Scientist: The target is a DUF4358 domain-containing protein from Holdemania: MWRIGKIMKKWSVLIAAALMMTGCQSPAADNRSRSVAEVMNQLSQKADPEQTLVDVEADQIDAFYFFEQGEVLEQQLKMASDTRADQIAVFEVAHPDQARKVIESSLEAMQQQNANYFPEEAAKLKQACIMNKGAIFAVVVGEAADAVCSAGLE

The starting binder is a nanobody: QVQLVESGGGLVQAGGSLRLSCAASGRILFINAMGWFRQAQGKEREFVATINLSGGTKYYTNSVKGRFTISRDDATNTVYLQMNSLKPEDTAIYYCAALLLQRNGPPDSPEMYHYWGQGTQVTVSS

In silico complex, binder last:
Amino acid sequence: MWRIGKIMKKWSVLIAAALMMTGCQSPAADNRSRSVAEVMNQLSQKADPEQTLVDVEADQIDAFYFFEQGEVLEQQLKMASDTRADQIAVFEVAHPDQARKVIESSLEAMQQQNANYFPEEAAKLKQACIMNKGAIFAVVVGEAADAVCSAGLE
Amino acid sequence: QVQLVESGGGLVQAGGSLRLSCAASGRILFINAMGWFRQAQGKEREFVATINLSGGTKYYTNSVKGRFTISRDDATNTVYLQMNSLKPEDTAIYYCAALLLQRNGPPDSPEMYHYWGQGTQVTVSS
């Protein structure tokens, strides 16, 4: 038990993950093994079953989500290729306590930009689902947002 | 994936007028501004005009103020540059550009713009 804890201390710099003994053991290692790509794949299956969302180039993601340099360790964004605001974003962040505020501010900017000419899309952005498990944050915008938020991140 | 398609360039006599068009398609929802840059032969690309799409604020380089007007047709997602009183010095390739949501400060640097058209030639003869 505590030897697994020592190994996990060294992993705090590199997120990668760990197992067990007889008896009931916390699934904490399973919770820490999820990558941005694994979460994106899971959410895409639930929220975009028709596969209508496309990847945004990595160098363009910071135009939508205003994390400061060094605050995002890994990120993926999928968006509609048309005028729908529908999207899925997943971030691994350095400071979980601060990340929700950045995401909320970013979604507010997207909403305000579109309130006059795309009011239905702005309403979707206002109703975005923001979830996290540890340092992994996810955003879902679209019809599936409420259902995904009720279920949470696994 | 924003595509920008310019049209309306050509040859015109000094004192004449041209109207450039730029049609945006694809993921246009988050474009904050659209504008025009130009590049004369042997020179760097320079700012001409831009329009903020949410508030309609317009910016012009000094050499075109009073002669050029930028405007937007919301129904067609098209931005226009009306160029009046054209001079030989206005001869250049004119590029449409689009700026995404996250930019603050003056919109006059090419580095701020995320998408570019292919350009349209404007030639003003004396």

How does it sit on the target?

Colleague: The structures and the binding changes all come from computed predictions, not measurements. Numbering runs sequentially along each chain, without an antibody scheme.

In the binder's CDR1 loop, Arg27 lies against the target's Met79 and pairs backbones with Ser81, while Ile28 rests on Thr83. Leu29 nestles among the target's Thr83, Ala85, Asn114, Phe118 and Glu121, and Phe30 meets Phe64, Met79 and Met110. The backbones of Leu29 and Ile31 hydrogen-bond to the target's Asn114 and Gln113, respectively.

In CDR3, Leu100 covers the target's Ala63 and Phe64, Leu101 lies along Ala109, Met110 and Gln113, and Tyr115 hydrogen-bonds to Gln60. The framework's Asp74 hydrogen-bonds to the target's Tyr117.

Scientist: For the first step, could you check whether Ile28Leu with Tyr115Ser gives the target a stronger partner?

Colleague: No, a far weaker one is predicted. Leucine moves the branch point of the side chain beside the target's Thr83, and serine is probably too short to reach Gln60. The variant has no reliable placement, and this step cannot separate the two substitutions. Neither is kept.

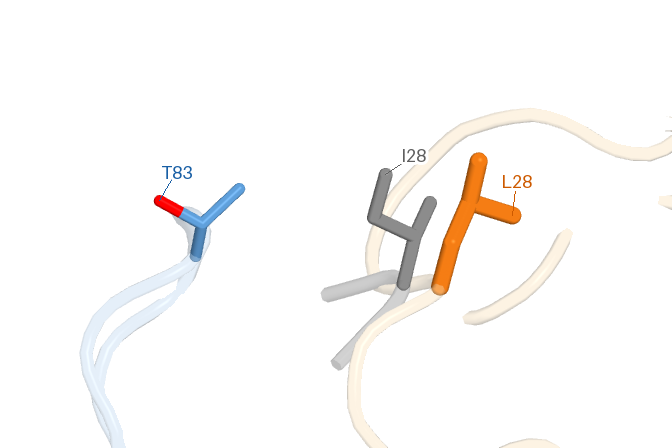
Ile28Leu beside the target's Thr83, with the old side chain gray, the new one orange and target residues blue. Throughout, dashed lines are the polar contacts of just the one model drawn; a bond that most other predictions lack is treated as absent in the text.

Scientist: Any binding penalty from Asn104Asp in CDR3?

Colleague: None is predicted, and no bonus either. Neither residue holds a lasting contact with the target, which may be why the added negative charge is tolerated. The binder's Leu101 loses contact with the target's Gln113, and the starting design stays.

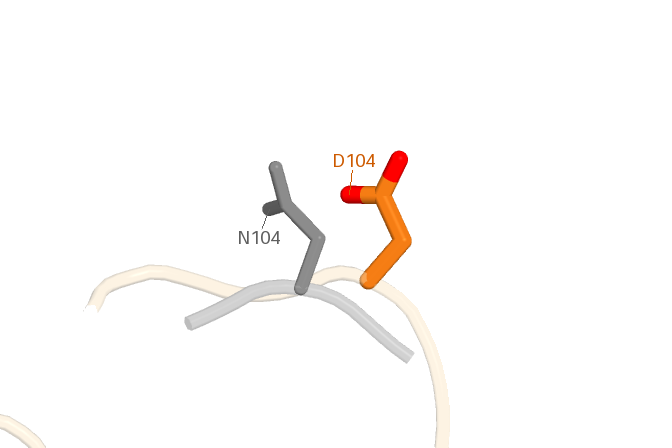
Asn104Asp, with no target residue near enough to be drawn.

Scientist: What consequence does Gly26Asn in CDR1 have for binding?

Colleague: Predicted binding becomes much weaker, so glycine stays. It only grazes the target's Ser81 and Asp82, and with asparagine the binder cannot be placed with confidence. There may be little room for a side chain, or the loop may need backbone angles that glycine adopts most easily.

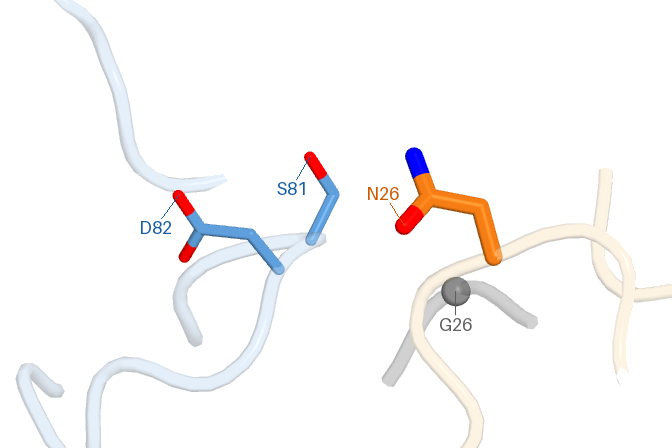
Gly26Asn laid onto the earlier design's pose, beside the target's Ser81 and Asp82.

Scientist: Rate Arg27Val as positive, negative or null for affinity.

Colleague: Negative, by the prediction, so it is dropped. Arginine's long carbon stem lies against the target's Met79 while its backbone bonds to Ser81. Short, branched valine might disturb both, although its modelled position is too uncertain to show that.

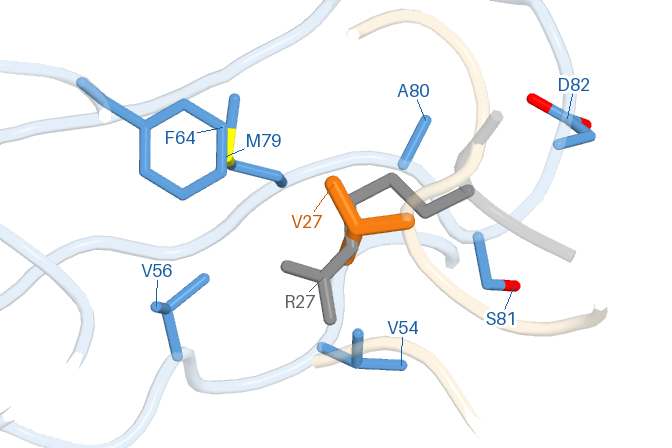
Arg27Val among target residues including Val56, Phe64, Met79 and Ser81.

Scientist: Gain, loss or no change from Gly26Val?

Colleague: A large predicted loss, and glycine stays again. No dependable arrangement replaces the one beside the target's Ser81 and Asp82. Since a polar and a nonpolar side chain both fare badly, I infer that space or backbone shape matters more here than polarity.

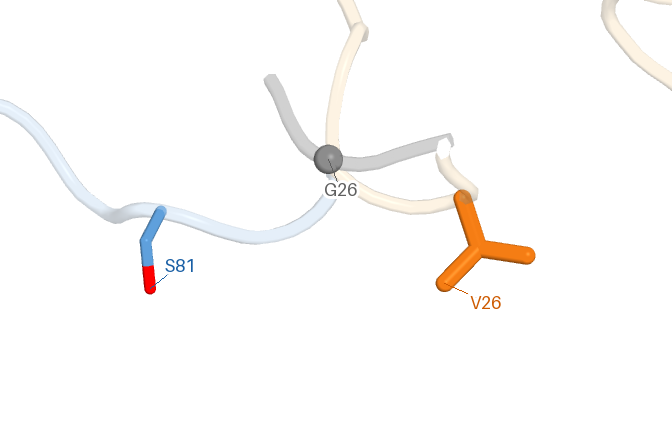
Gly26Val superimposed on the earlier design's pose, next to the target's Ser81.

Scientist: Is Tyr115Arg expected to increase affinity?

Colleague: No; a large decrease is expected, so tyrosine remains. Arginine can donate hydrogen bonds, but the variant has no convincing fit in which to look for one to the target's Gln60. Tyrosine's rigid ring may position its hydroxyl, or support CDR3, in a way a flexible charged chain cannot.

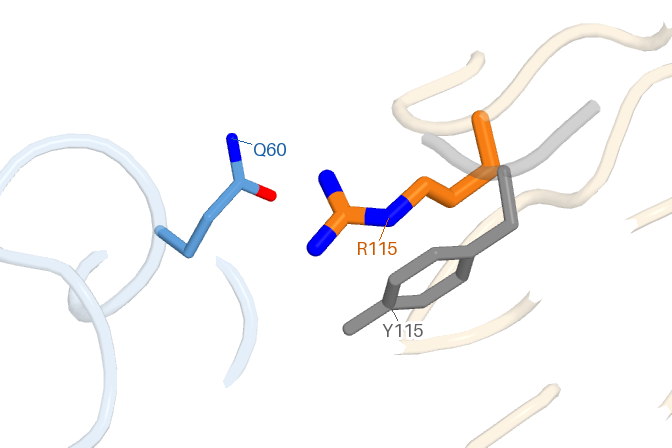
Tyr115Arg near the target's Gln60.

Scientist: Could you check whether Gln102Arg in CDR3 makes a stronger partner than the best design so far?

Colleague: Yes, a stronger one is predicted, and it becomes the best design so far. Glutamine only brushes the target's Ala63. Arginine pairs backbones with Ala63, lies against Ala63 and Phe66, and hydrogen-bonds to the backbone of Phe67. A long stem with a hydrogen-bonding tip seems to suit this mixture of nonpolar side chains and accessible backbone.

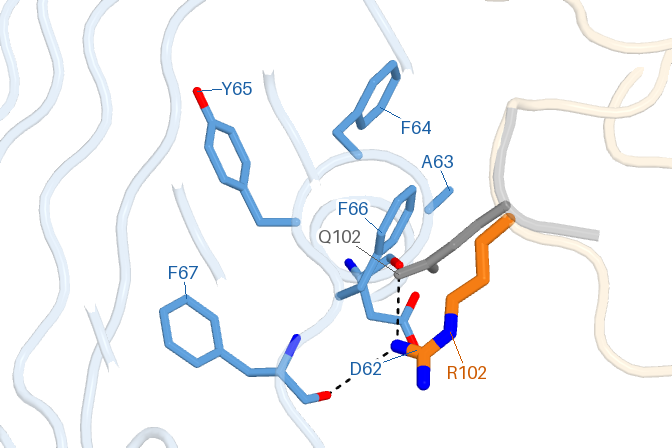
Gln102Arg alongside the target's stretch from Asp62 to Phe67.

Scientist: Any binding penalty from following that with Arg102Phe?

Colleague: Yes, a heavy predicted penalty, so arginine is retained. A ring could in principle lie against the target's Phe66, but it cannot hydrogen-bond to the Phe67 backbone, and no trustworthy pose emerges. Nonpolar bulk alone appears insufficient here.

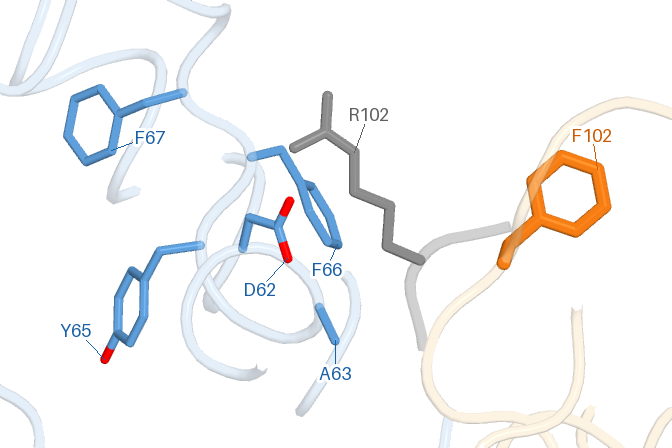
Arg102Phe laid onto the earlier design's pose, near the target's Asp62, Ala63, Tyr65, Phe66 and Phe67.

Scientist: What happens to binding with Gly26Tyr plus Ser54Val in CDR2?

Colleague: It is computed to become much weaker, and the pair is discarded. Beforehand, Gly26 skims the target's Ser81, Asp82 and Thr83, and Ser54 just reaches its Gln113; afterwards, the binder's position is unresolved. The earlier glycine replacements make tyrosine the suspect, though this step alone cannot assign blame.

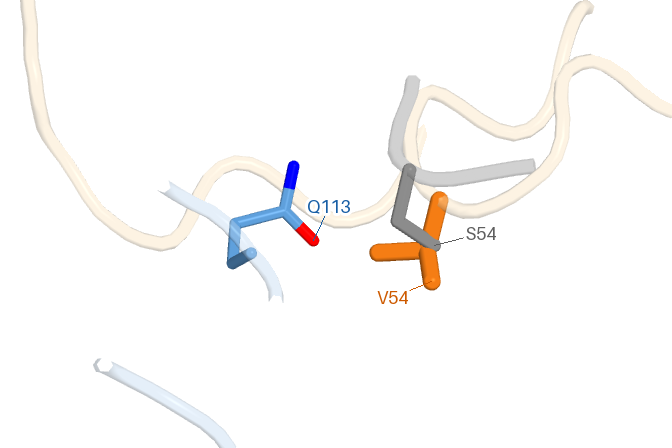
Ser54Val, with the variant overlaid on the earlier design's pose, beside the target's Gln113.

Scientist: How would you rate Leu101Glu for affinity: positive, negative or null?

Colleague: Strongly negative in the prediction, so leucine stays. In the best design so far it touches the target's Phe66, Ala109, Met110 and Gln113, a mostly nonpolar patch. Burying a carboxylate there would probably cost hydration without supplying a charged partner. The variant yields no clear binding arrangement.

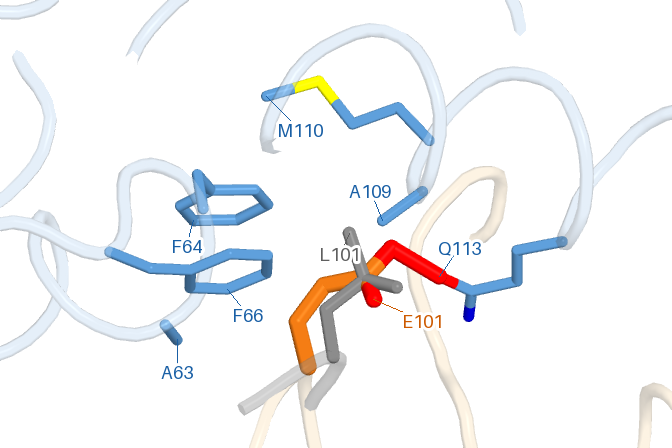
Leu101Glu among the target's Ala63, Phe64, Phe66, Ala109, Met110 and Gln113.

Scientist: Gain, loss or no change from Ser54Val with Asn104Asp?

Colleague: A predicted gain, and both are carried forward. Valine settles against the target's Gln113, which serine hardly reaches, and the binder's Asn32 gains a hydrogen bond to that same residue. Position 104 still has no stable contact. Valine is the likelier contributor, since Asn104Asp alone is neutral in the starting design, but no step tests valine by itself.

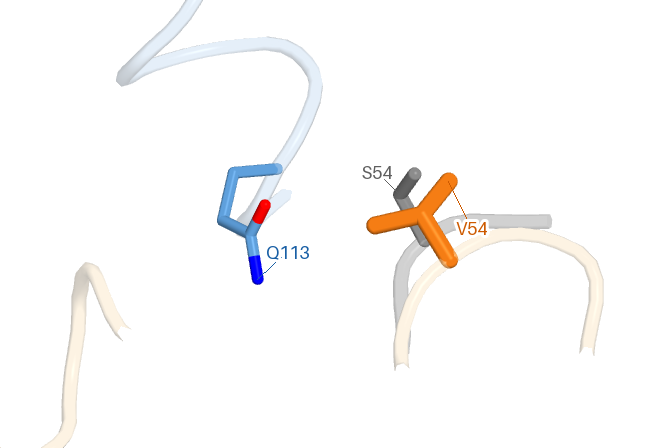
Ser54Val next to the target's Gln113.

Scientist: Is Arg103Gln in CDR3 expected to raise affinity?

Colleague: Yes, an increase is expected, making this the best design so far. Neither residue engages the target consistently. Elsewhere, the binder's Leu29 gains contact with the target's Arg84, while Asn32 loses its bond to Gln113. These contacts don't clearly explain the improvement.

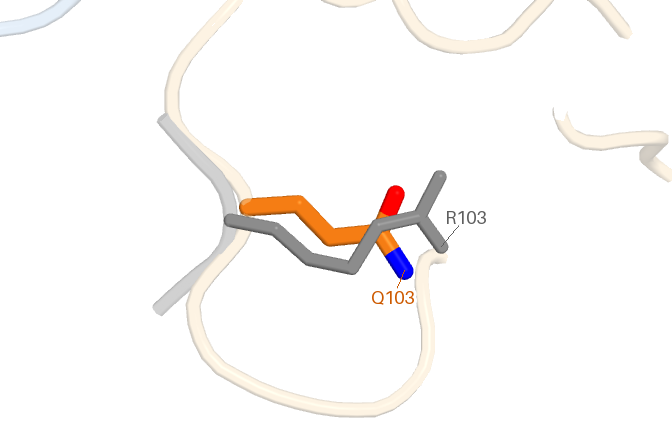
Arg103Gln, with no target residue close enough to appear.

Scientist: Does Leu29Tyr give the target a stronger partner?

Colleague: No, the modelled partner is far weaker, so leucine is kept. Tyrosine still meets the target's Phe118 and Glu121 but gives up Thr83, Arg84, Ala85 and Asn114. It instead presses against Met110, Gln113 and Leu125, and hydrogen-bonds to the backbones of Met110, Gln111 and Gln113.

The binder's Arg27 and Leu101 each pick up contact, but Arg102 loses its bond to the target's Phe67 and a salt bridge with Glu68. The larger side chain seems to shift the interface, costing more than its new hydrogen bonds return.

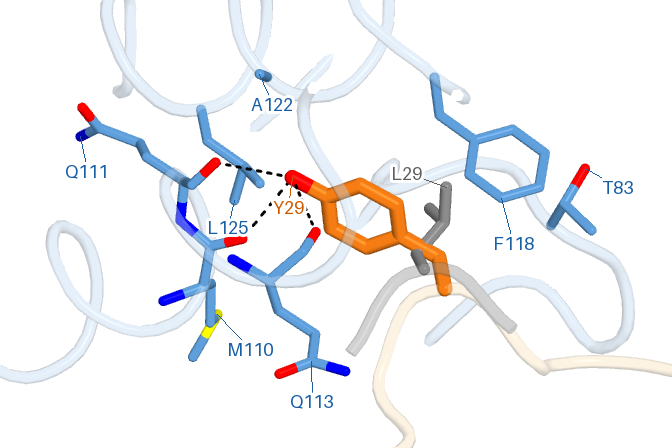
Leu29Tyr among target residues including Thr83, Met110, Gln113, Phe118 and Leu125.

Scientist: Any binding penalty from Ile28Leu on its own?

Colleague: Yes, a penalty is predicted, so isoleucine stays. By now it rests on the target's Thr83 and Phe118, whereas leucine holds neither steadily. The binder's Leu29 also loses the target's Arg84. The two side chains are isomers, so the position of the branch probably matters.

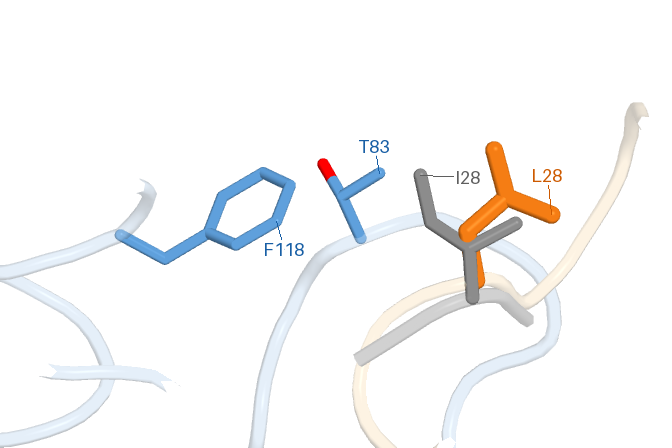
Ile28Leu beside the target's Thr83 and Phe118.

Scientist: What consequence do Ile28Met and Phe30Tyr have together?

Colleague: Predicted binding becomes much weaker, and neither is adopted. Methionine loses isoleucine's hold on the target. Tyrosine keeps the target's Phe64, Met79 and Met110 but trades Ala85 and Leu125 for Gln113. Although the binder's Arg27 gains packing against the target's Ser81, Leu29 loses Arg84, Glu121 and its hydrogen bond to Asn114. A hydroxyl may sit poorly in this nonpolar pocket, but either substitution could be responsible.

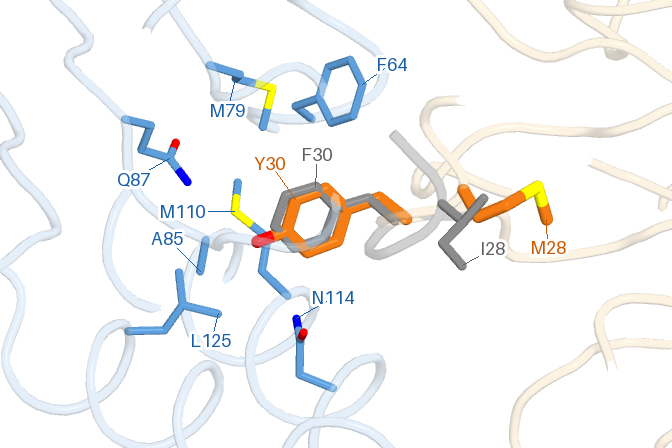
Phe30Tyr and Ile28Met with target residues including Phe64, Met79, Ala85, Met110 and Leu125.

Scientist: Which design is best overall?

Colleague: The one carrying Ser54Val, Gln102Arg, Arg103Gln and Asn104Asp. It has a confidently modelled interface and is predicted to bind far better than the start: QVQLVESGGGLVQAGGSLRLSCAASGRILFINAMGWFRQAQGKEREFVATINLVGGTKYYTNSVKGRFTISRDDATNTVYLQMNSLKPEDTAIYYCAALLLRQDGPPDSPEMYHYWGQGTQVTVSS

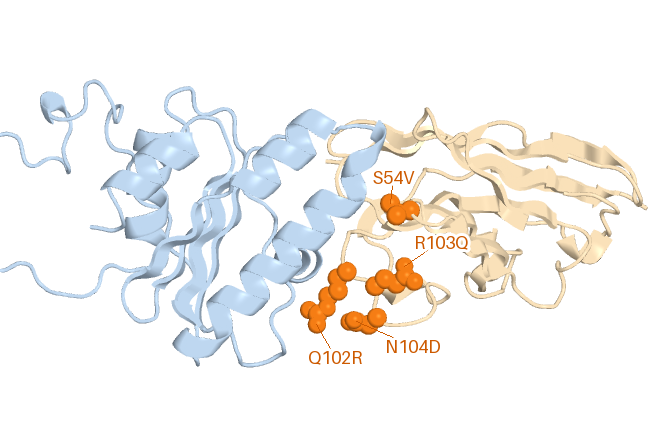
The whole final complex, with the target pale blue, the binder pale orange and side chains that differ from the start as orange spheres.

Scientist: So what does this target want from a binder?

Colleague: The predictions favor closely fitted nonpolar side chains in CDR1: Ile28 on the target's Thr83 and Phe118, Leu29 between Ala85 and Phe118, and Phe30 among Phe64, Met79 and Met110. In CDR3, Leu100 and Leu101 extend that nonpolar contact, Arg102 supplies reach, hydrogen bonds and positive charge along the target's Asp62 to Glu68, and Tyr115 bonds to Gln60. They also favor glutamine over arginine at binder position 103 and, less certainly, a small nonpolar residue at 54 against the target's Gln113.

In the binder, they argue against adding a side chain at 26, shortening Arg27 to valine, reshaping Ile28, putting a ring at 29 or 102, placing a negative charge at 101, or replacing Tyr115.